The target is a bacterial MaoC-like domain-containing protein, and the binder is an antibody Fv with a heavy and a light chain.

Target sequence: MSLNASDLKEGTTHSARLVEDLKRTQIVQYAGSSGDYNPIHTDELFATQAAGYPGVFAHGMLTMGMTGKMLTDYVGDGRLTKFGVRFTNQVWPGDDLDSTATFENMEDVDGETLANFEVTTINQDGAVVLKGYAQARVD

Starting design, heavy and light chains: VH: QVQLLESGAVLARPGTSVKISCKASGFIFTEYILHWVKQRPGQGLEWIGGNLALYGKTMYDPKFQGRVTITADTSTSTVFMELSSLRSEDTAVYYCARGERRYFAYWGQGTLVTVSS VL: DIQMTQSPSSLSASVGDRVTITCKASQDISDFLSWYQQKPEKAPKSLIYYADRLEDGVPSRFSGSGSGTDYTLTISSLQPEDFATYYCLQQKSRPYTFGGGTKVEIK

Every structure and every effect on binding described here is computed, not measured at the bench.

The first candidate carries three edits to the starting design: heavy Y55I, heavy E100H and light R53N, with residues numbered sequentially along each chain. Heavy Y55, in CDR-H2, packs on target T100 and I122. Heavy E100, in CDR-H3, only grazes target D125. Light R53, in CDR-L2, forms a salt bridge with target E44 and a side-chain hydrogen bond to the backbone of target P54, but sits close to the like charge of target R24. Together the edits are predicted to weaken binding, so the starting design remains the running best. I55 and N53 hold no steady contact with the target, while H100 still grazes D125. A likely reason is that the smaller, uncharged side chains at 55 and 53 give up the packing and the salt bridge.

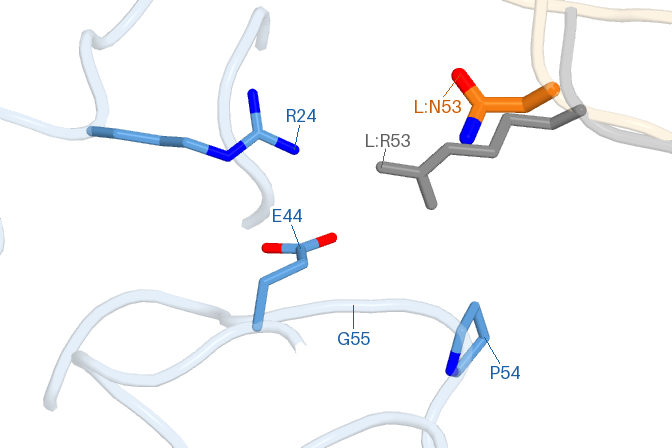
Light R53N with target residues R24, E44, P54 and G55; the old side chain is gray, the new one orange and the target's residues blue. These views use one predicted model apiece and draw its polar contacts as dashes; some don't hold up in repeat predictions, and the text doesn't count them.

The second candidate makes one edit to the starting design, light Q91A. Q91 lies in CDR-L3 and has no steady contact with the target. The edit is expected to reduce affinity greatly, and the running best is unchanged. The model finds no binding arrangement it can trust, so there are no new contacts to read. Since Q91 does not touch the target to begin with, the contacts leave this result unexplained.

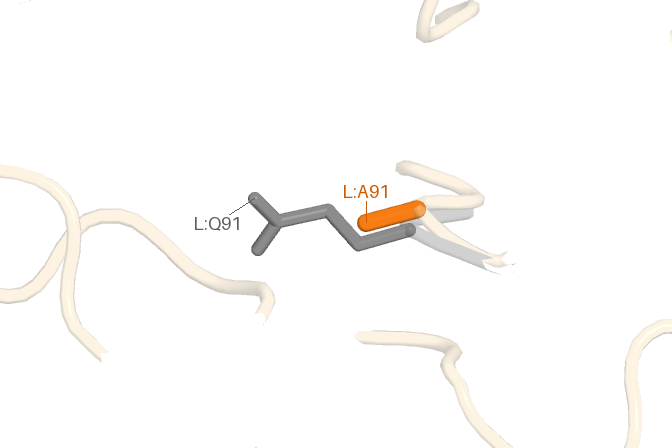
Light Q91A laid onto the earlier design's pose, with no target residue close enough to be drawn.

Next come four edits together: heavy E31D, heavy R101F, light F32Y and light Y96M. Heavy E31, in CDR-H1, forms a salt bridge with target K131, packs on target V128 and shares a backbone-backbone hydrogen bond with target A127. Heavy R101, in CDR-H3, packs on target P54 and W92, and its backbone bonds to D125. Light F32, in CDR-L1, packs on target D21 and G94, and light Y96, in CDR-L3, makes marginal contact with target Q124. This candidate is predicted to weaken binding severely and is not carried forward. Its bound structure is too uncertain to interpret. Losing arginine's long, charged side chain at 101 may contribute, but four edits arrive at once and none can be singled out.

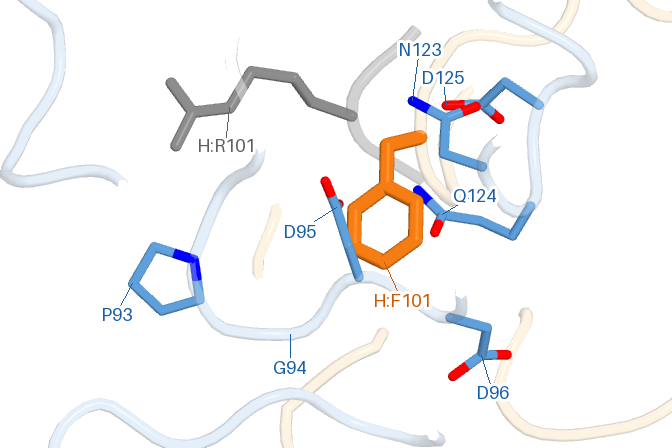
Heavy R101F laid onto the earlier design's pose, with target residues P93, G94, D95, D96, N123, Q124 and D125.

Another single edit follows, heavy G56D. G56 sits in CDR-H2 beside Y55 and has no steady contact with the target. On the starting design, this edit is expected to reduce affinity by a large margin, so that design stays the running best. No reliable arrangement emerges at the interface. Aspartate adds both bulk and negative charge where glycine has no side chain, which may disturb the loop, though the contacts cannot confirm it.

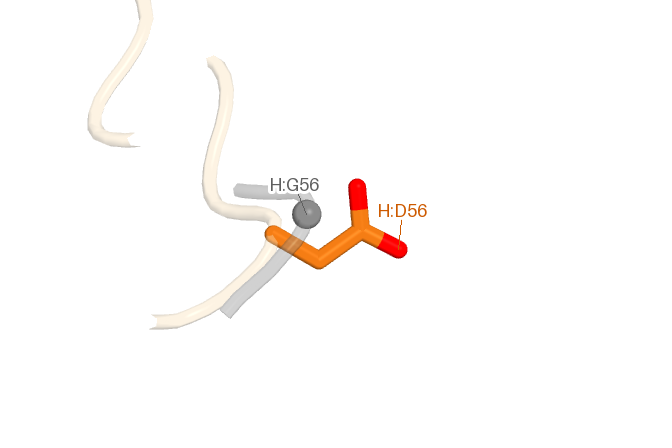
Heavy G56D laid onto the earlier design's pose, with no target residue close enough to be drawn.

The following candidate combines heavy Y55P, heavy R102G, light R94Y and light Y96L. Heavy Y55 again supplies packing on T100 and I122. Heavy R102, in CDR-H3, does more: its side chain forms a salt bridge with target D96 and a hydrogen bond to the backbone of target G94, it packs on Q124, and its own backbone bonds to D125. Light R94 and Y96 only brush Q124. The set is predicted to weaken binding dramatically, and the running best stands. The model offers no dependable contacts for the new residues. Glycine cannot replace arginine's charge opposite D96, a plausible part of the loss, although the other edits may share in it.

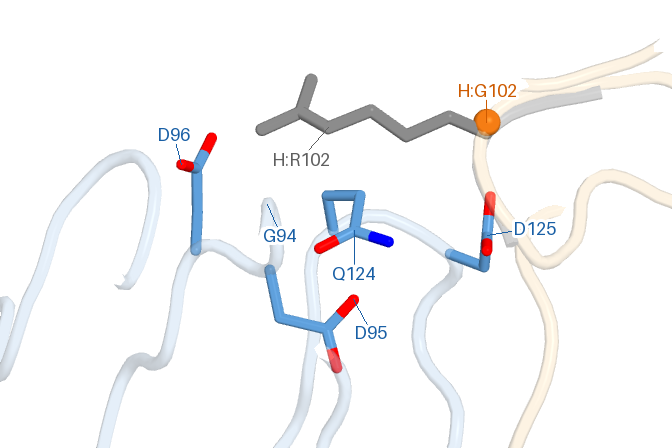
Heavy R102G laid onto the earlier design's pose, with target residues G94, D95, D96, Q124 and D125.

Four edits also make up the next candidate: heavy Y32R, heavy Y55I, heavy K57R and light R53N. Heavy Y32, in CDR-H1, packs on target A127, and heavy K57, in CDR-H2, has no steady contact. Y55 and R53 have the roles already described. Predicted affinity is essentially unchanged, and the running best is kept. R32 still packs on A127, I55 just reaches I122, R57 touches nothing steadily, and N53 loses its predecessor's contacts. Arginine is long enough to preserve the packing at 32, which may help offset losses elsewhere, but the combination does not prove it.

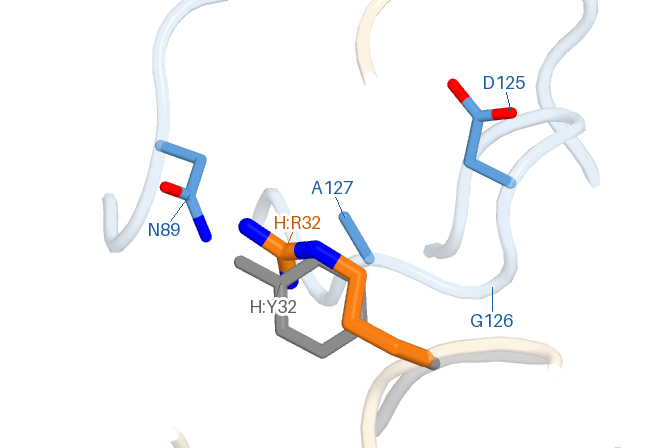
Heavy Y32R with target residues N89, D125, G126 and A127.

The next candidate brings heavy E31Q, heavy Y55H and heavy R101F to the starting design. The original residues supply the salt bridge to K131, the packing on T100 and I122, and the packing on P54 and W92, respectively. The trio is expected to reduce affinity sharply, leaving the running best in place. Here too the modelled pose is too doubtful to yield contacts. Glutamine has no charge with which to answer K131, a likely cost, but its effect cannot be separated from those of the other two edits.

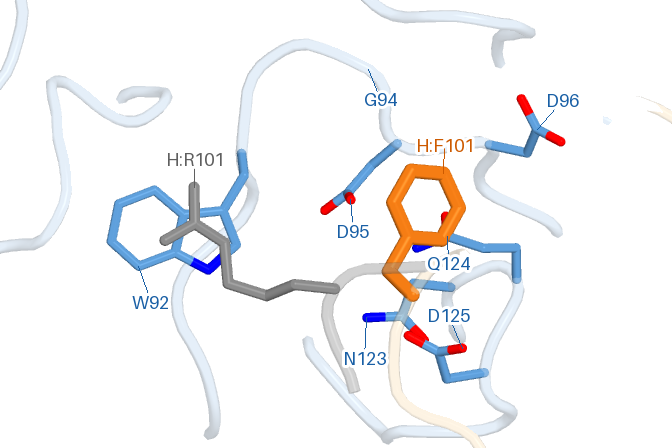
Heavy R101F laid onto the earlier design's pose, with target residues W92, G94, D95, D96, N123, Q124 and D125.

Heavy R101N now stands alone on the starting design. The arginine it replaces packs on P54 and W92 and offers a backbone hydrogen bond to D125. This one edit is predicted to weaken binding heavily, and the running best does not change. No trustworthy new contacts are modelled. Asparagine is shorter and uncharged, so it probably cannot replace arginine's reach across this surface. Unlike the earlier sets, this candidate isolates position 101.

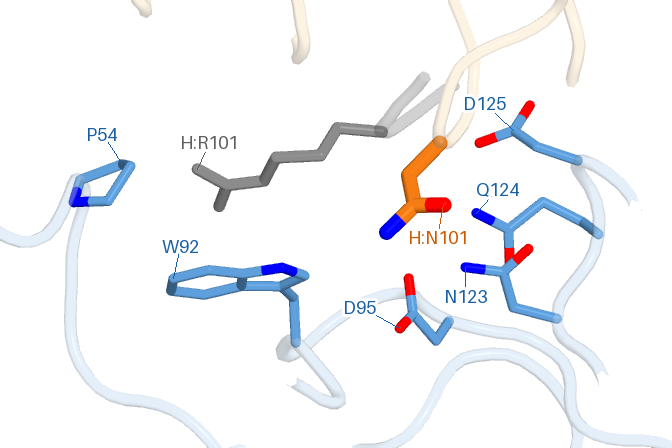
Heavy R101N laid onto the earlier design's pose, with target residues P54, W92, D95, N123, Q124 and D125.

The candidate after that joins heavy Y32Q, light Y50H and light R53K. Heavy Y32 packs on A127. Light Y50, in CDR-L2, lightly touches target P93 and D95, while light R53 pairs with E44 and bonds to the backbone of P54, near R24. Affinity is expected to drop steeply, and the starting design is still the running best. The interface cannot be resolved with confidence. Lysine keeps the positive charge near R24, so it offers no relief from that repulsion, but the cause of the drop remains open among the three edits.

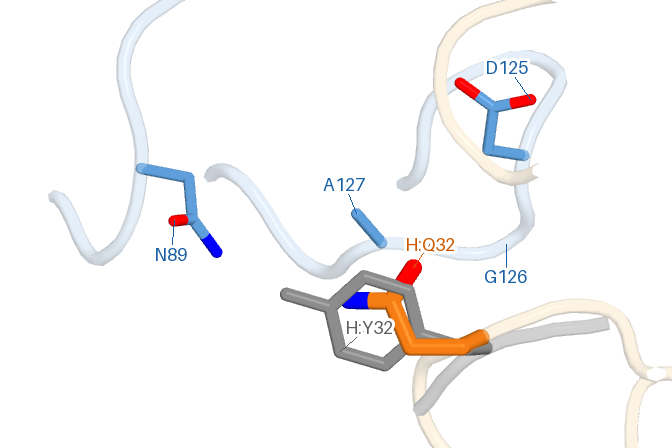
Heavy Y32Q laid onto the earlier design's pose, with target residues N89, D125, G126 and A127.

Heavy E100D, heavy Y103R and light F32H form the next candidate. E100 grazes D125, Y103 in CDR-H3 has no steady contact, and light F32 packs on D21 and G94. Together they are predicted to strengthen binding, and this candidate becomes the running best. D100 still grazes D125 and R103 remains without steady contact, while light H32 gains a hydrogen bond to D21 and keeps its packing on G94. A polar ring suits an acidic neighbor better than phenylalanine does, which may explain some of the gain, though the three edits are not tested apart.

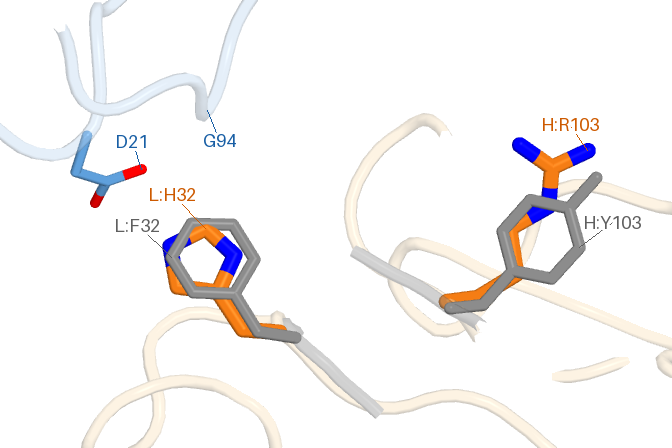
Light F32H and heavy Y103R, with target residues D21 and G94.

Light Q91A now returns as a single edit, this time on the new running best. Q91 still has no steady contact with the target. In this setting the edit is expected to enhance affinity, and the candidate is carried forward. A91 touches nothing steadily either, and heavy R101 even loses its packing on P54. The contacts therefore do not account for the gain, or for the opposite result on the starting design; the effect seems to depend on the surrounding edits, or to reflect uncertainty in the prediction.

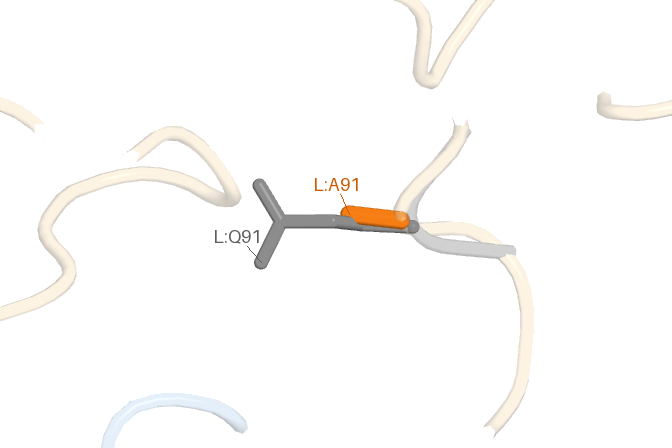
Light Q91A, with no target residue close enough to be drawn.

Four heavy-chain edits follow: Y32W, D100H, R101V and R102T. In the running best, Y32 packs on A127, and D100 lies close to the like charge of D125. R101 packs on W92 with a backbone bond to D125, and R102 holds its salt bridge with D96 and its bond to the backbone of G94. The candidate is predicted to weaken binding profoundly and is set aside. Its new contacts cannot be assigned. Valine and threonine remove two positive charges from an interface that includes acidic D96, a probable contributor within a mixed set.

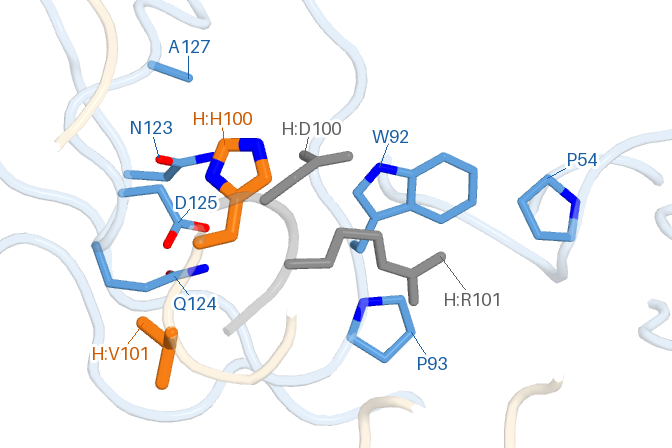
Heavy D100H and heavy R101V laid onto the earlier design's pose, with target residues P54, W92, P93, N123, Q124, D125 and A127.

The next candidate gathers heavy Y32R, heavy G56D, light R53I and light E55A. Y32 packs on A127; G56 and light E55, in CDR-L2, have no steady contact; light R53 pairs with E44 but crowds R24. Binding is predicted to grow stronger, and this becomes the running best. R32 keeps the packing on A127, D56 and A55 stay clear of the target, and I53 lightly touches P54. Elsewhere, light Y50 now packs on P93, the like-charge approach of heavy D100 to D125 disappears, and heavy E31 loses its backbone bond to A127. Removing the positive charge near R24 may help, but asparagine removes it too without a predicted gain, so this cannot be the whole explanation.

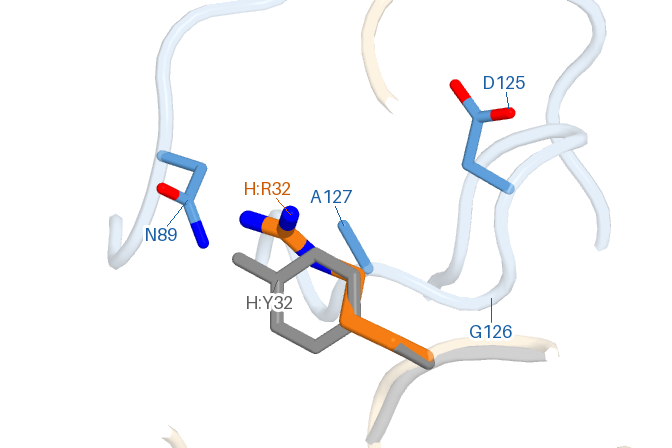
Heavy Y32R with target residues N89, D125, G126 and A127.

On this running best, a candidate introduces heavy Y55I, heavy D100H and light Y50A. Y55 packs on I122, D100 grazes D125, and Y50 packs on P93 and G94. The three edits are expected to reduce affinity, and the running best holds. I55 merely skims I122, H100 grazes D125 as before, and A50 has no steady contact. Swapping two large aromatic side chains for smaller ones probably costs packing at both places.

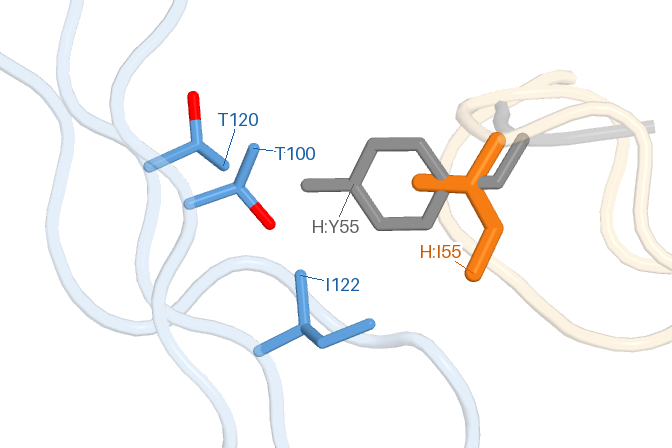
Heavy Y55I with target residues T100, T120 and I122.

Heavy R32M, heavy D100Y and light S30R are tried together next. R32 packs on A127, D100 grazes D125, and light S30, in CDR-L1, just meets D21. The candidate is predicted to weaken binding by a wide margin and is not adopted. Yet M32 still packs on A127, Y100 brushes W92 and D125, and R30 forms a salt bridge with D21, while heavy I33 and Y55 gain packing on G126 and T100. R30 also sits near the like charge of target K23, but the contacts as a whole do not explain so large a loss.

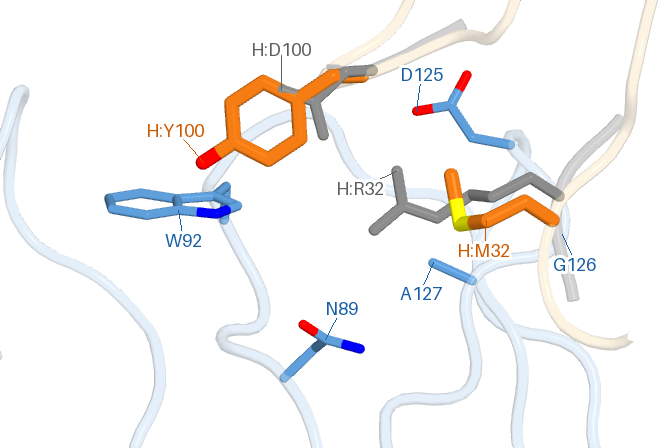
Heavy R32M and heavy D100Y, with target residues N89, W92, D125, G126 and A127.

The overall best is therefore the candidate that added heavy Y32R, heavy G56D, light R53I and light E55A to the earlier gains. Its binding is predicted to be far stronger than that of the starting design, and its modelled interface is confident.

Final design, heavy and light chains: VH: QVQLLESGAVLARPGTSVKISCKASGFIFTERILHWVKQRPGQGLEWIGGNLALYDKTMYDPKFQGRVTITADTSTSTVFMELSSLRSEDTAVYYCARGDRRRFAYWGQGTLVTVSS VL: DIQMTQSPSSLSASVGDRVTITCKASQDISDHLSWYQQKPEKAPKSLIYYADILADGVPSRFSGSGSGTDYTLTISSLQPEDFATYYCLQAKSRPYTFGGGTKVEIK

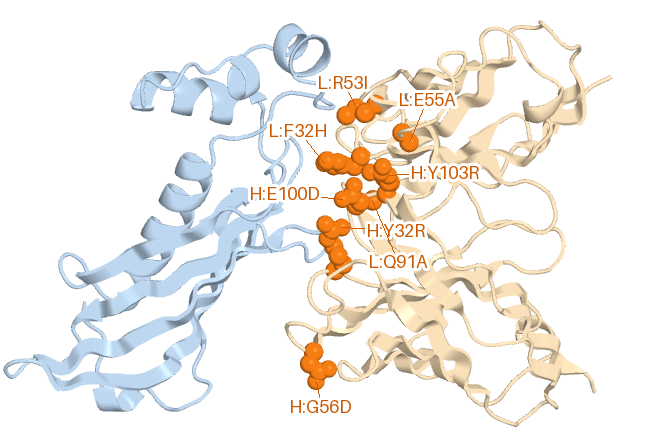
The whole final complex, with the target pale blue, the binder pale orange and the side chains that differ from the start shown as orange spheres.

For this target, the predictions favor a binder anchored by CDR-H3, with long, positively charged side chains at heavy 101 and 102. R101 lies over W92, and R102 pairs with D96. Every replacement at either position accompanies a large predicted loss, although only R101N is tested alone. In CDR-H1, an acid at heavy 31 suits K131, and arginine at heavy 32 can keep the packing on A127. Large aromatic side chains are favored at heavy 55, against I122, and at light 50, against P93 and G94; smaller replacements lose contact, but always in mixed sets. At light 32, a polar ring that can bond to D21 while packing on G94 looks promising. Aspartate at heavy 100 appears in the best design, while histidine and tyrosine there accompany only losses, for reasons the contacts leave unclear. At light 53, isoleucine is the only replacement found in an improved design, which hints that a positive charge beside R24 is dispensable. What to avoid, on these predictions, is trimming the two CDR-H3 arginines or giving up aromatic packing. Edits away from the contacts, such as light Q91A and heavy G56D, deserve retesting whenever the background changes, because their predicted value does not carry over from one design to another.